Client: The target is the SUMO-conjugating enzyme UBC9, with this sequence: MASAGFAEERLTEERKHVRRERPHGFFAKPVKKPDGSMDLFTWTAGVPGEAGTPWEGGVYKLNMYFPEDFPAKPPKCQFDPPLFHPNVYPSGTICLSILNAEKGWEPSHSVLQVLKGVQLLLNTPNLDDPAQREAYDLMRRDVAAYEARVREVAKANTPA

The starting minibinder is: MSKEEEQEKDLKRHLKFIERFIKKDDPSKFKLIKKVLEFLKKKYPDNKIVRKLYKEIIKKISQ

Co-folded model of the target and the binder:
């Protein structure tokens, strides 16, 4: 009987953990393949804006792409569509230390810890490492206009 | 504080998962388990469970 790989079994455990423990407003689940089976290495996820911030009310959708040697290396996380944020590349890829194998990634990080880190990043951007000119330049030029634009983004990402 | 508690719970859960996986004794997975434990050993050098599991995987690889 063929056994699942280590990464596959770890991702199976992560799916169970998310289903049991997800905080209100978060979601994360593997995508379905065309044949109806799960693709454990590609997930869709949603991160709510934190209460009391301009991001409040929105749920920001992203894809998580897990490498074959997960959890030795982090997933690539990509907002879809790309999000207006100083630390999000034009592709939607999220620039965050816990998603960087050379910086803050640890094999023990859960999917939920990653998603909570993404939520925290929304209102605590790192201006020393900009990934997107539009959001970075606006925030630098006019914080009030930046926050007004963020509130528009939140409205555009409010669940139906 | 609750963030540190959650990280500690995640580490304990992950170490239990690794231990169960080592006990399955599937050599095709030992290289990845070793790589993960080397990272954890470097990050948590005083963690007795990490040290125990690392010694165990090294022993199994050497068989």
């Amino acid at each position: 009987m063929a056994s699942a790989g280590f990464a596959e079994e770890r991702l199976t455990e992560e799916r169970k953990h998310v289903r049991r423990e997800r905080p209100h407003g978060f979601f994360a689940k593997p995508v379905k393949k065309p044949d109806g089976s799960m693709d454990l290495f590609t997930w869709t996820a949603g991160v709510p804006g934190e209460a009391g911030t301009p991001w409040e009310g929105g749920v920001y959708k992203l894809n998580m792409y897990f490498p074959e040697d997960f959890p030795a290396k982090p997933p690539k996380c990509q907002f879809d569509p790309p999000l207006f944020h100083p630390n999000v590349y034009p592709s939607g890829t999220i620039c965050l230390s816990i998603l960087n194998a050379e910086k803050g990634w640890e094999p023990s990080h859960s999917v939920l810890q990653v998603l909570k880190g993404v939520q925290l990043l929304l209102n605590t951007p790192n201006l020393d490492d900009p990934a997107q000119r539009e959001a970075y330049d606006l925030m630098r030029r006019d914080v009030a206009a930046y926050e007004a634009r963020v509130r528009e983004v939140a409205k555009a990402n409010t669940p139906a | 504080m609750s963030k540190e508690e959650e990280q500690e719970k995640d580490l304990k859960r992950h170490l239990k998962f690794i231990e169960r996986f080592i006990k399955k004794d599937d050599p095709s997975k030992f290289k990845l388990i070793k790589k993960v434990l080397e990272f954890l050993k470097k990050k948590y050098p005083d963690n007795k469970i990490v040290r125990k599991l690392y010694k165990e995987i090294i022993k199994k690889i050497s068989q």

Consultant: All the structures and effects I describe come from computational prediction of the interface, and none is measured.

Client: The first step changes the binder's Lys24 to Arg and Lys43 to Met. What happens?

Consultant: Predicted binding is essentially unchanged, so the starting design remains the incumbent, the best so far. In the binder's first helix, Arg24 keeps the lysine's salt bridge to the target's Glu9. In its second helix, Met43 still rests against the target's Glu106 but cannot pair with its charge. That salt bridge may be dispensable, though the two changes could offset each other.

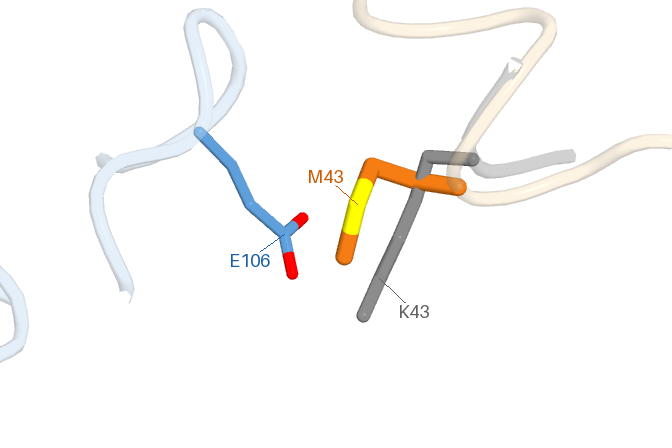
Lys43 to Met beside the target's Glu106, with the old side chain in gray, the new one in orange and target residues in blue. Here and below, any dashes link polar atoms that lie close in one sampled model; only those that persist from model to model count as bonds in the text.

Client: What about Phe17 to Thr, in the binder's first helix?

Consultant: The modelled interaction gets weaker, and Phe17 stays. Its ring lies along a target helix, against Phe6, Glu9, Arg10 and Glu13. The threonine variant cannot be placed reliably, but a short, polar side chain probably covers too little of that surface, where even the charged residues offer hydrocarbon stems.

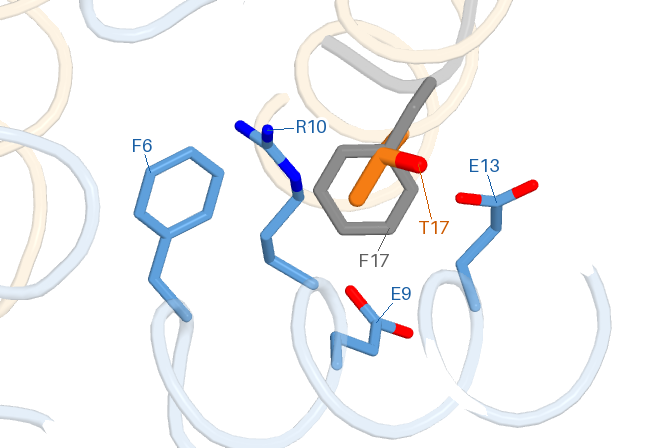
Phe17 to Thr, with the target's Phe6, Glu9, Arg10 and Glu13.

Client: And Leu11 to Trp, in the same helix?

Consultant: Predicted binding is sharply reduced, so the change is dropped. Leu11 sits against Ser108 in a target loop. No trustworthy arrangement emerges with tryptophan, and I can only infer that its double ring is too bulky for the spot.

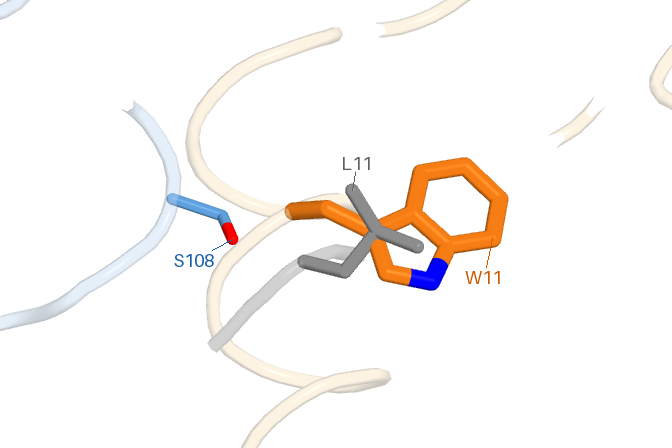
Leu11 to Trp next to the target's Ser108.

Client: How do Lys29 to Asn and Val36 to Tyr fare, both in the binder's second helix?

Consultant: Together they are predicted to impair binding, and neither is kept. Position 29 shifts its contact from the target's Gly5 to Phe6. Val36 nestles against the target's Pro71, Ala72 and Pro107, whereas tyrosine leaves Ala72, reaches Phe6 and hydrogen bonds to Arg10.

Meanwhile the binder's first helix loses the salt bridge from Glu6 to the target's Lys116, the hydrogen bond from Asp10 to Ser110, and Leu11's contact with Ser108. The large ring may be levering that helix away, but the asparagine could share the blame.

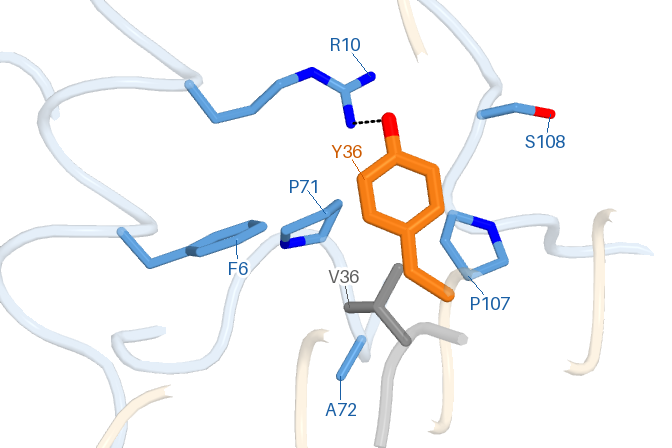
Val36 to Tyr among the target's Phe6, Arg10, Pro71, Ala72 and Pro107.

Client: What does Arg13 to Tyr do in the binder's first helix?

Consultant: It makes the modelled interaction much weaker, and the incumbent stands. Arg13 forms a salt bridge with the target's Glu14 and leans on His17. The tyrosine variant's position is uncertain, but losing a flexible, positive side chain beside an acidic residue is a plausible cause.

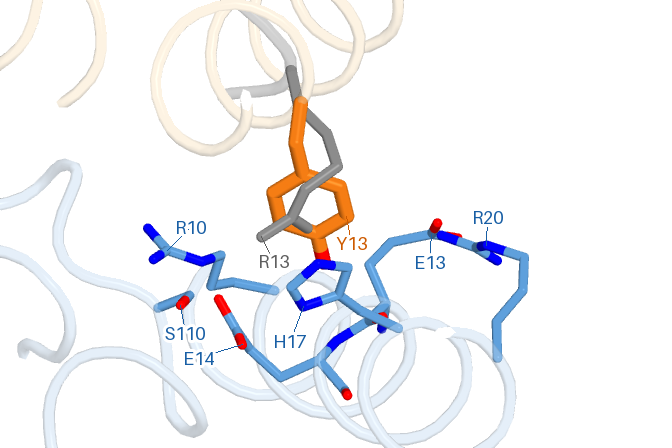
Arg13 to Tyr near the target's Glu13, Glu14 and His17.

Client: Further along that helix, what about Phe21 to Tyr?

Consultant: Predicted binding is reduced, so tyrosine is not adopted. Phe21 touches the target's Phe6 and Glu9. There is no dependable structure for the variant, but the only addition is a hydroxyl, which may crowd the site or be buried without a partner.

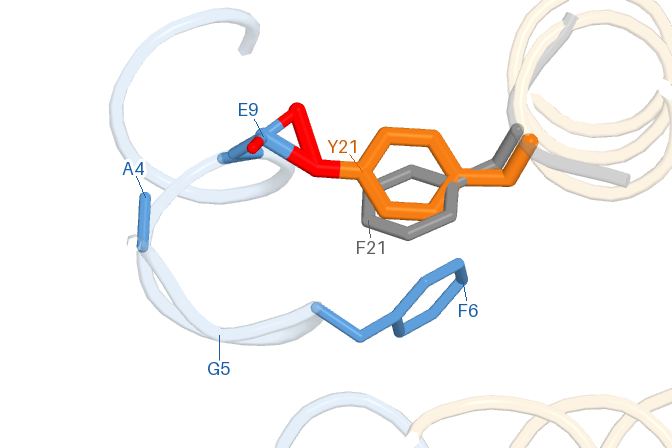
Phe21 to Tyr, with the target's Gly5, Phe6 and Glu9.

Client: And His14 to Leu, also in the binder's first helix?

Consultant: The modelled interaction gets much stronger, and this design becomes the incumbent. His14 hydrogen bonds to the target's Arg10 and touches both it and Ser108. Leucine gives up Arg10 and settles against Pro107 and Ser108. The binder's Ile18 also reaches the target's Phe6, while its Phe17 loses touch with Glu13.

Burying a polar side chain means stripping away its water, and a hydrogen bond does not always repay that cost. A nonpolar fit against the proline seems to be worth more here.

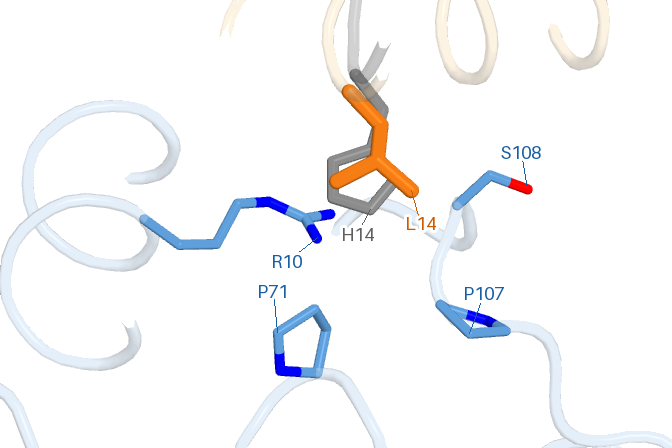
His14 to Leu beside the target's Arg10, Pro107 and Ser108.

Client: With Leu14 in place, what comes of Val36 to Ile?

Consultant: Predicted binding is improved, and Ile36 joins the incumbent. It keeps valine's contacts with the target's Pro71, Ala72 and Pro107 and extends to Phe6, although the binder's Ile18 loses its own contact there. One extra carbon probably fills this nonpolar hollow better, without the bulk of a tyrosine.

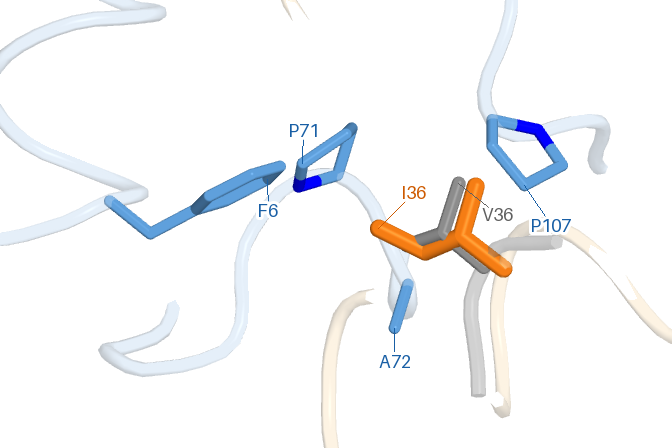
Val36 to Ile among the target's Phe6, Pro71, Ala72 and Pro107.

Client: Suppose the binder takes Arg13 to Tyr along with Phe39 to Tyr, in its second helix?

Consultant: That pair is predicted to impair binding severely, and both are discarded. Tyr13 hydrogen bonds to the target's Glu13 in place of arginine's salt bridge with Glu14 and contact with His17. Tyr39 keeps the target's Pro107, leaves Glu106 and hydrogen bonds to the backbone of Trp105. The binder also loses the bond from Asp10 to Ser110 and the contact from Lys43 to Glu106. Since Tyr13 alone was very costly earlier, it could explain this result, and Tyr39 cannot be judged separately.

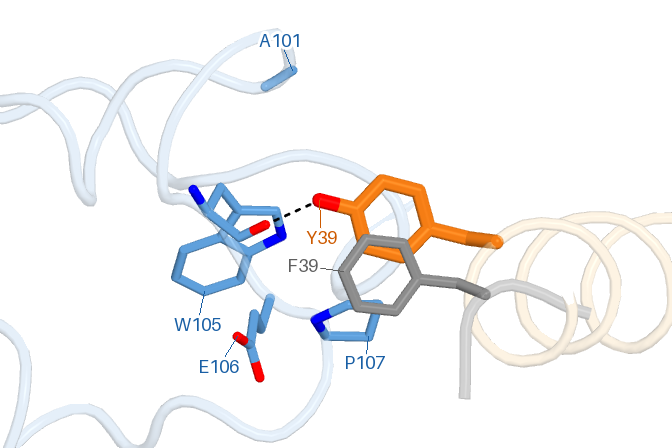
Phe39 to Tyr, with the target's Trp105, Glu106 and Pro107.

Client: How about Lys9 to Tyr, in the binder's first helix?

Consultant: Predicted binding stays about level, so Lys9 remains. The lysine has no lasting contact with the target, and tyrosine only grazes its His17, Arg20 and Glu21. The binder's Arg13 also ends up near the similarly charged Arg10 of the target. A ring at this edge apparently buries too little to matter.

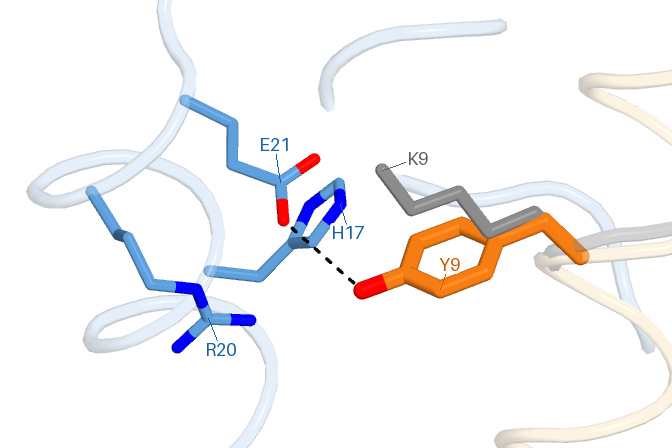
Lys9 to Tyr near the target's His17, Arg20 and Glu21.

Client: What happens with the binder's Phe17 to Leu?

Consultant: This is predicted to improve binding, and Leu17 is carried forward. Leucine keeps the contacts with the target's Phe6, Glu9 and Arg10, without touching Glu13. The binder's Leu14 and Ile18 now both reach Phe6, even as its Arg13 comes near the target's positive Arg20. Taken with the threonine result, this suggests the position needs a sizeable nonpolar side chain, and that one more compact than a ring lets its neighbours close in.

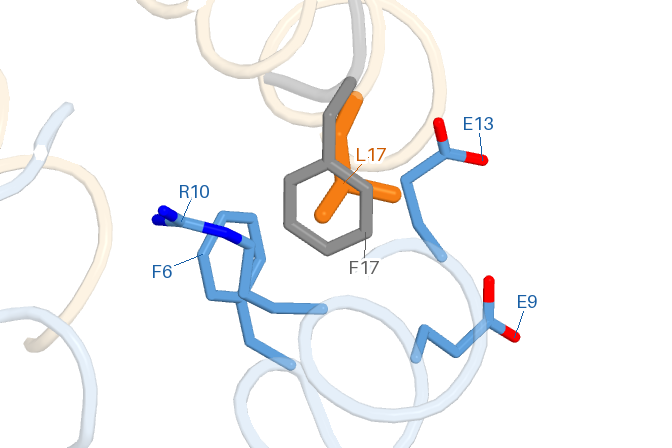
Phe17 to Leu, with the target's Phe6, Glu9, Arg10 and Glu13.

Client: And Lys35 to Ala, in the binder's second helix?

Consultant: It leaves the modelled interaction much the same, and the incumbent keeps Lys35. The lysine forms a salt bridge with the target's Asp69 and touches Ala72, but also lies close to the positive Lys73. Alanine has no steady contact at all. Attraction and repulsion may roughly cancel here, and exposed salt bridges often contribute little.

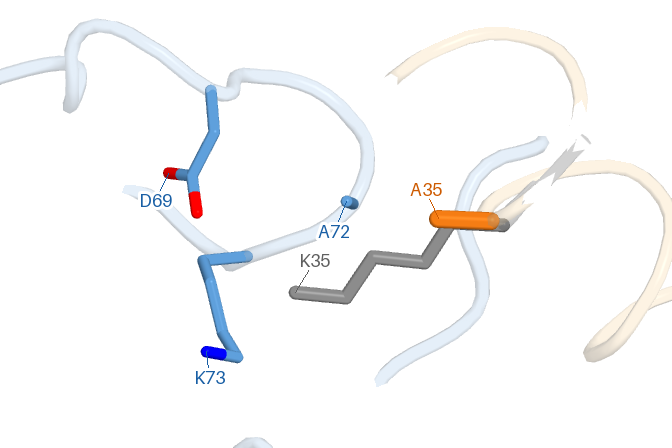
Lys35 to Ala beside the target's Asp69, Ala72 and Lys73.

Client: What about Gln7 to Arg in the binder's first helix, with Tyr44 to Phe in the loop after its second?

Consultant: Predicted binding is about unchanged, and neither is retained. Gln7 only brushes the target's Gln113, while arginine forms a salt bridge with Glu106. Phe44 lacks the hydroxyl that bonded to that same glutamate and merely skims it and Ser108. The binder's Leu14 also gains contact with Arg10, and its Leu40 with Pro107. One polar partner for Glu106 may simply be replacing another.

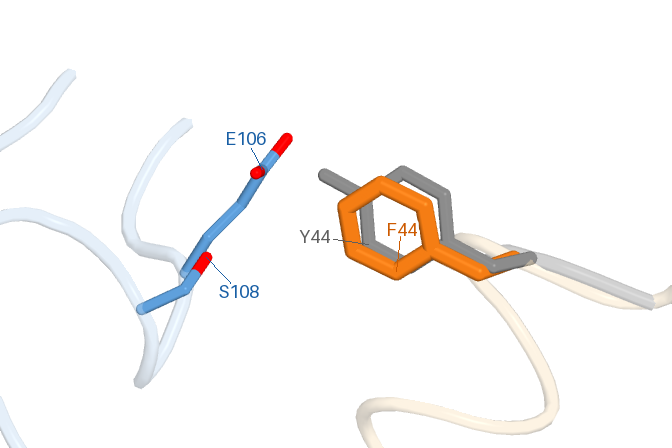
Tyr44 to Phe near the target's Glu106 and Ser108.

Client: How does the binder's Ile36 to Lys turn out?

Consultant: The modelled interaction gets far weaker, so Ile36 stays. Of the target's Phe6, Pro71, Ala72 and Pro107, lysine holds on only to Phe6. Along the same binder helix, Lys29 loses Gly5, and Leu32 loses Phe6 and Asp69. A charge is probably hard to accommodate in this nonpolar hollow, and the surrounding helix appears to loosen as a result.

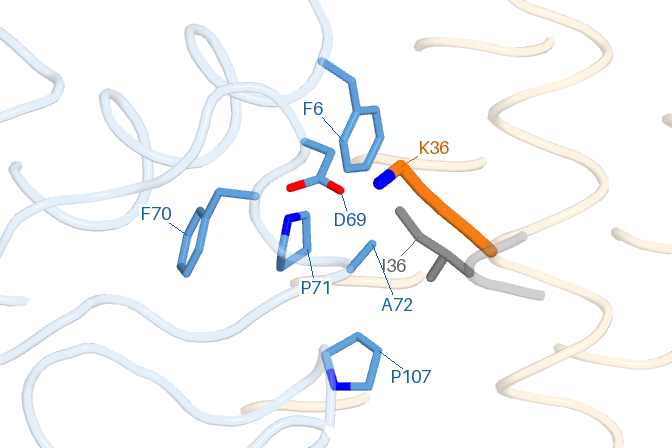
Ile36 to Lys among the target's Phe6, Pro71, Ala72 and Pro107.

Client: And the binder's Phe21 to Leu together with Phe39 to Met?

Consultant: Predicted binding is improved, and both enter the incumbent. Leu21 keeps the target's Phe6 and Glu9 but lets go of Gly5, which the ring touches in the previous incumbent. Met39 keeps Pro107 and trades Glu106 for Ala72, which the binder's Ile36 gives up. In addition, the binder's Arg13 hydrogen bonds to His17, its Leu14 meets Arg10, and its Lys29 meets Phe6. Slimmer side chains may let the helices seat more closely, but neither change can be credited alone.

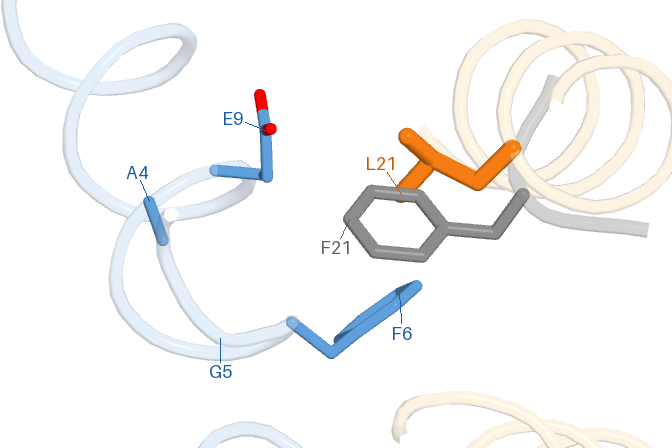
Phe21 to Leu, with the target's Gly5, Phe6 and Glu9.

Client: What does Lys3 to Phe do, near the start of the binder's first helix?

Consultant: Predicted binding hardly moves, and the change is set aside. Lys3 makes no regular contact, and phenylalanine only glances off the target's Gln113. The binder's Gln7 gains a hydrogen bond to Glu106 and its Arg13 a salt bridge to Glu13, but these contacts do not explain the flat result.

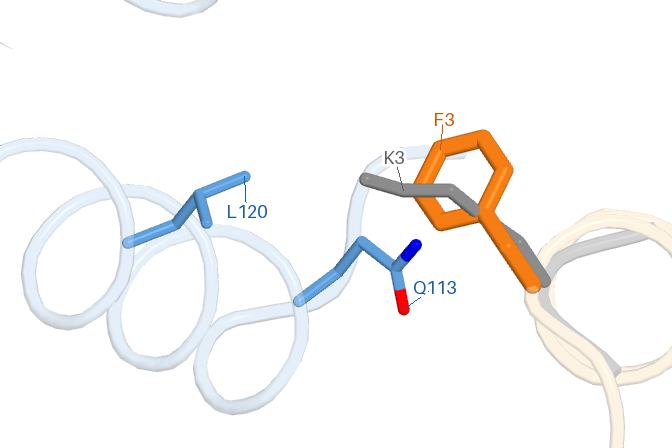
Lys3 to Phe near the target's Gln113 and Leu120.

Client: Which design is best overall?

Consultant: It is the one carrying His14 to Leu, Phe17 to Leu, Phe21 to Leu, Val36 to Ile and Phe39 to Met. Its predicted binding is greatly improved over the start, and its interface is modelled with confidence. Its sequence is: MSKEEEQEKDLKRLLKLIERLIKKDDPSKFKLIKKILEMLKKKYPDNKIVRKLYKEIIKKISQ

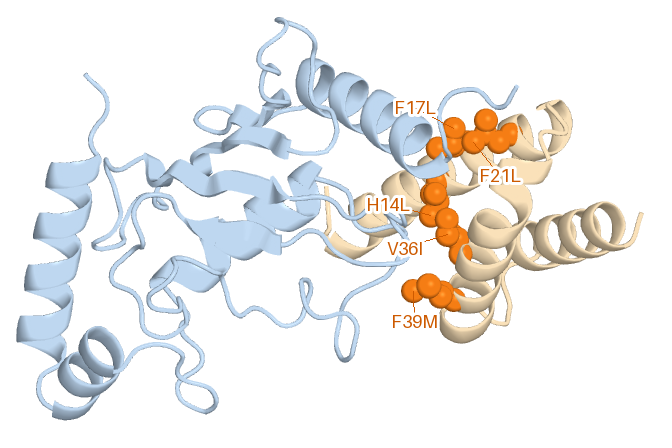
The whole final complex, with the target in pale blue, the binder in pale orange and the side chains that differ from the start as orange spheres.

Client: So what does this target want from a binder?

Consultant: The predictions favor a snug nonpolar core around the target's Phe6, Pro71, Ala72 and Pro107. On the binder, that means leucine at 14 and 17 and isoleucine at 36, with Leu21 and Met39 supported as a pair. Ile18, Leu32, Ile33 and Leu40 complete the modelled core, though they are never varied.

Beside it, the predictions favor keeping the binder's Leu11 against the target's Ser108 and its Arg13 paired with Glu14. The binder's Glu6, Asp10 and Arg20 add polar links to Lys116, Ser110 and Glu13, whose separate worth is untested. Binder positions 3, 9 and 35 look tolerant, as do 7, 24, 43 and 44 in the pairs tried.

They argue against tryptophan at binder position 11, tyrosine at 13 or 21, threonine at 17, and lysine or possibly tyrosine at 36. In the core, they favor medium-sized nonpolar side chains over added bulk, charge or hydrogen bonds.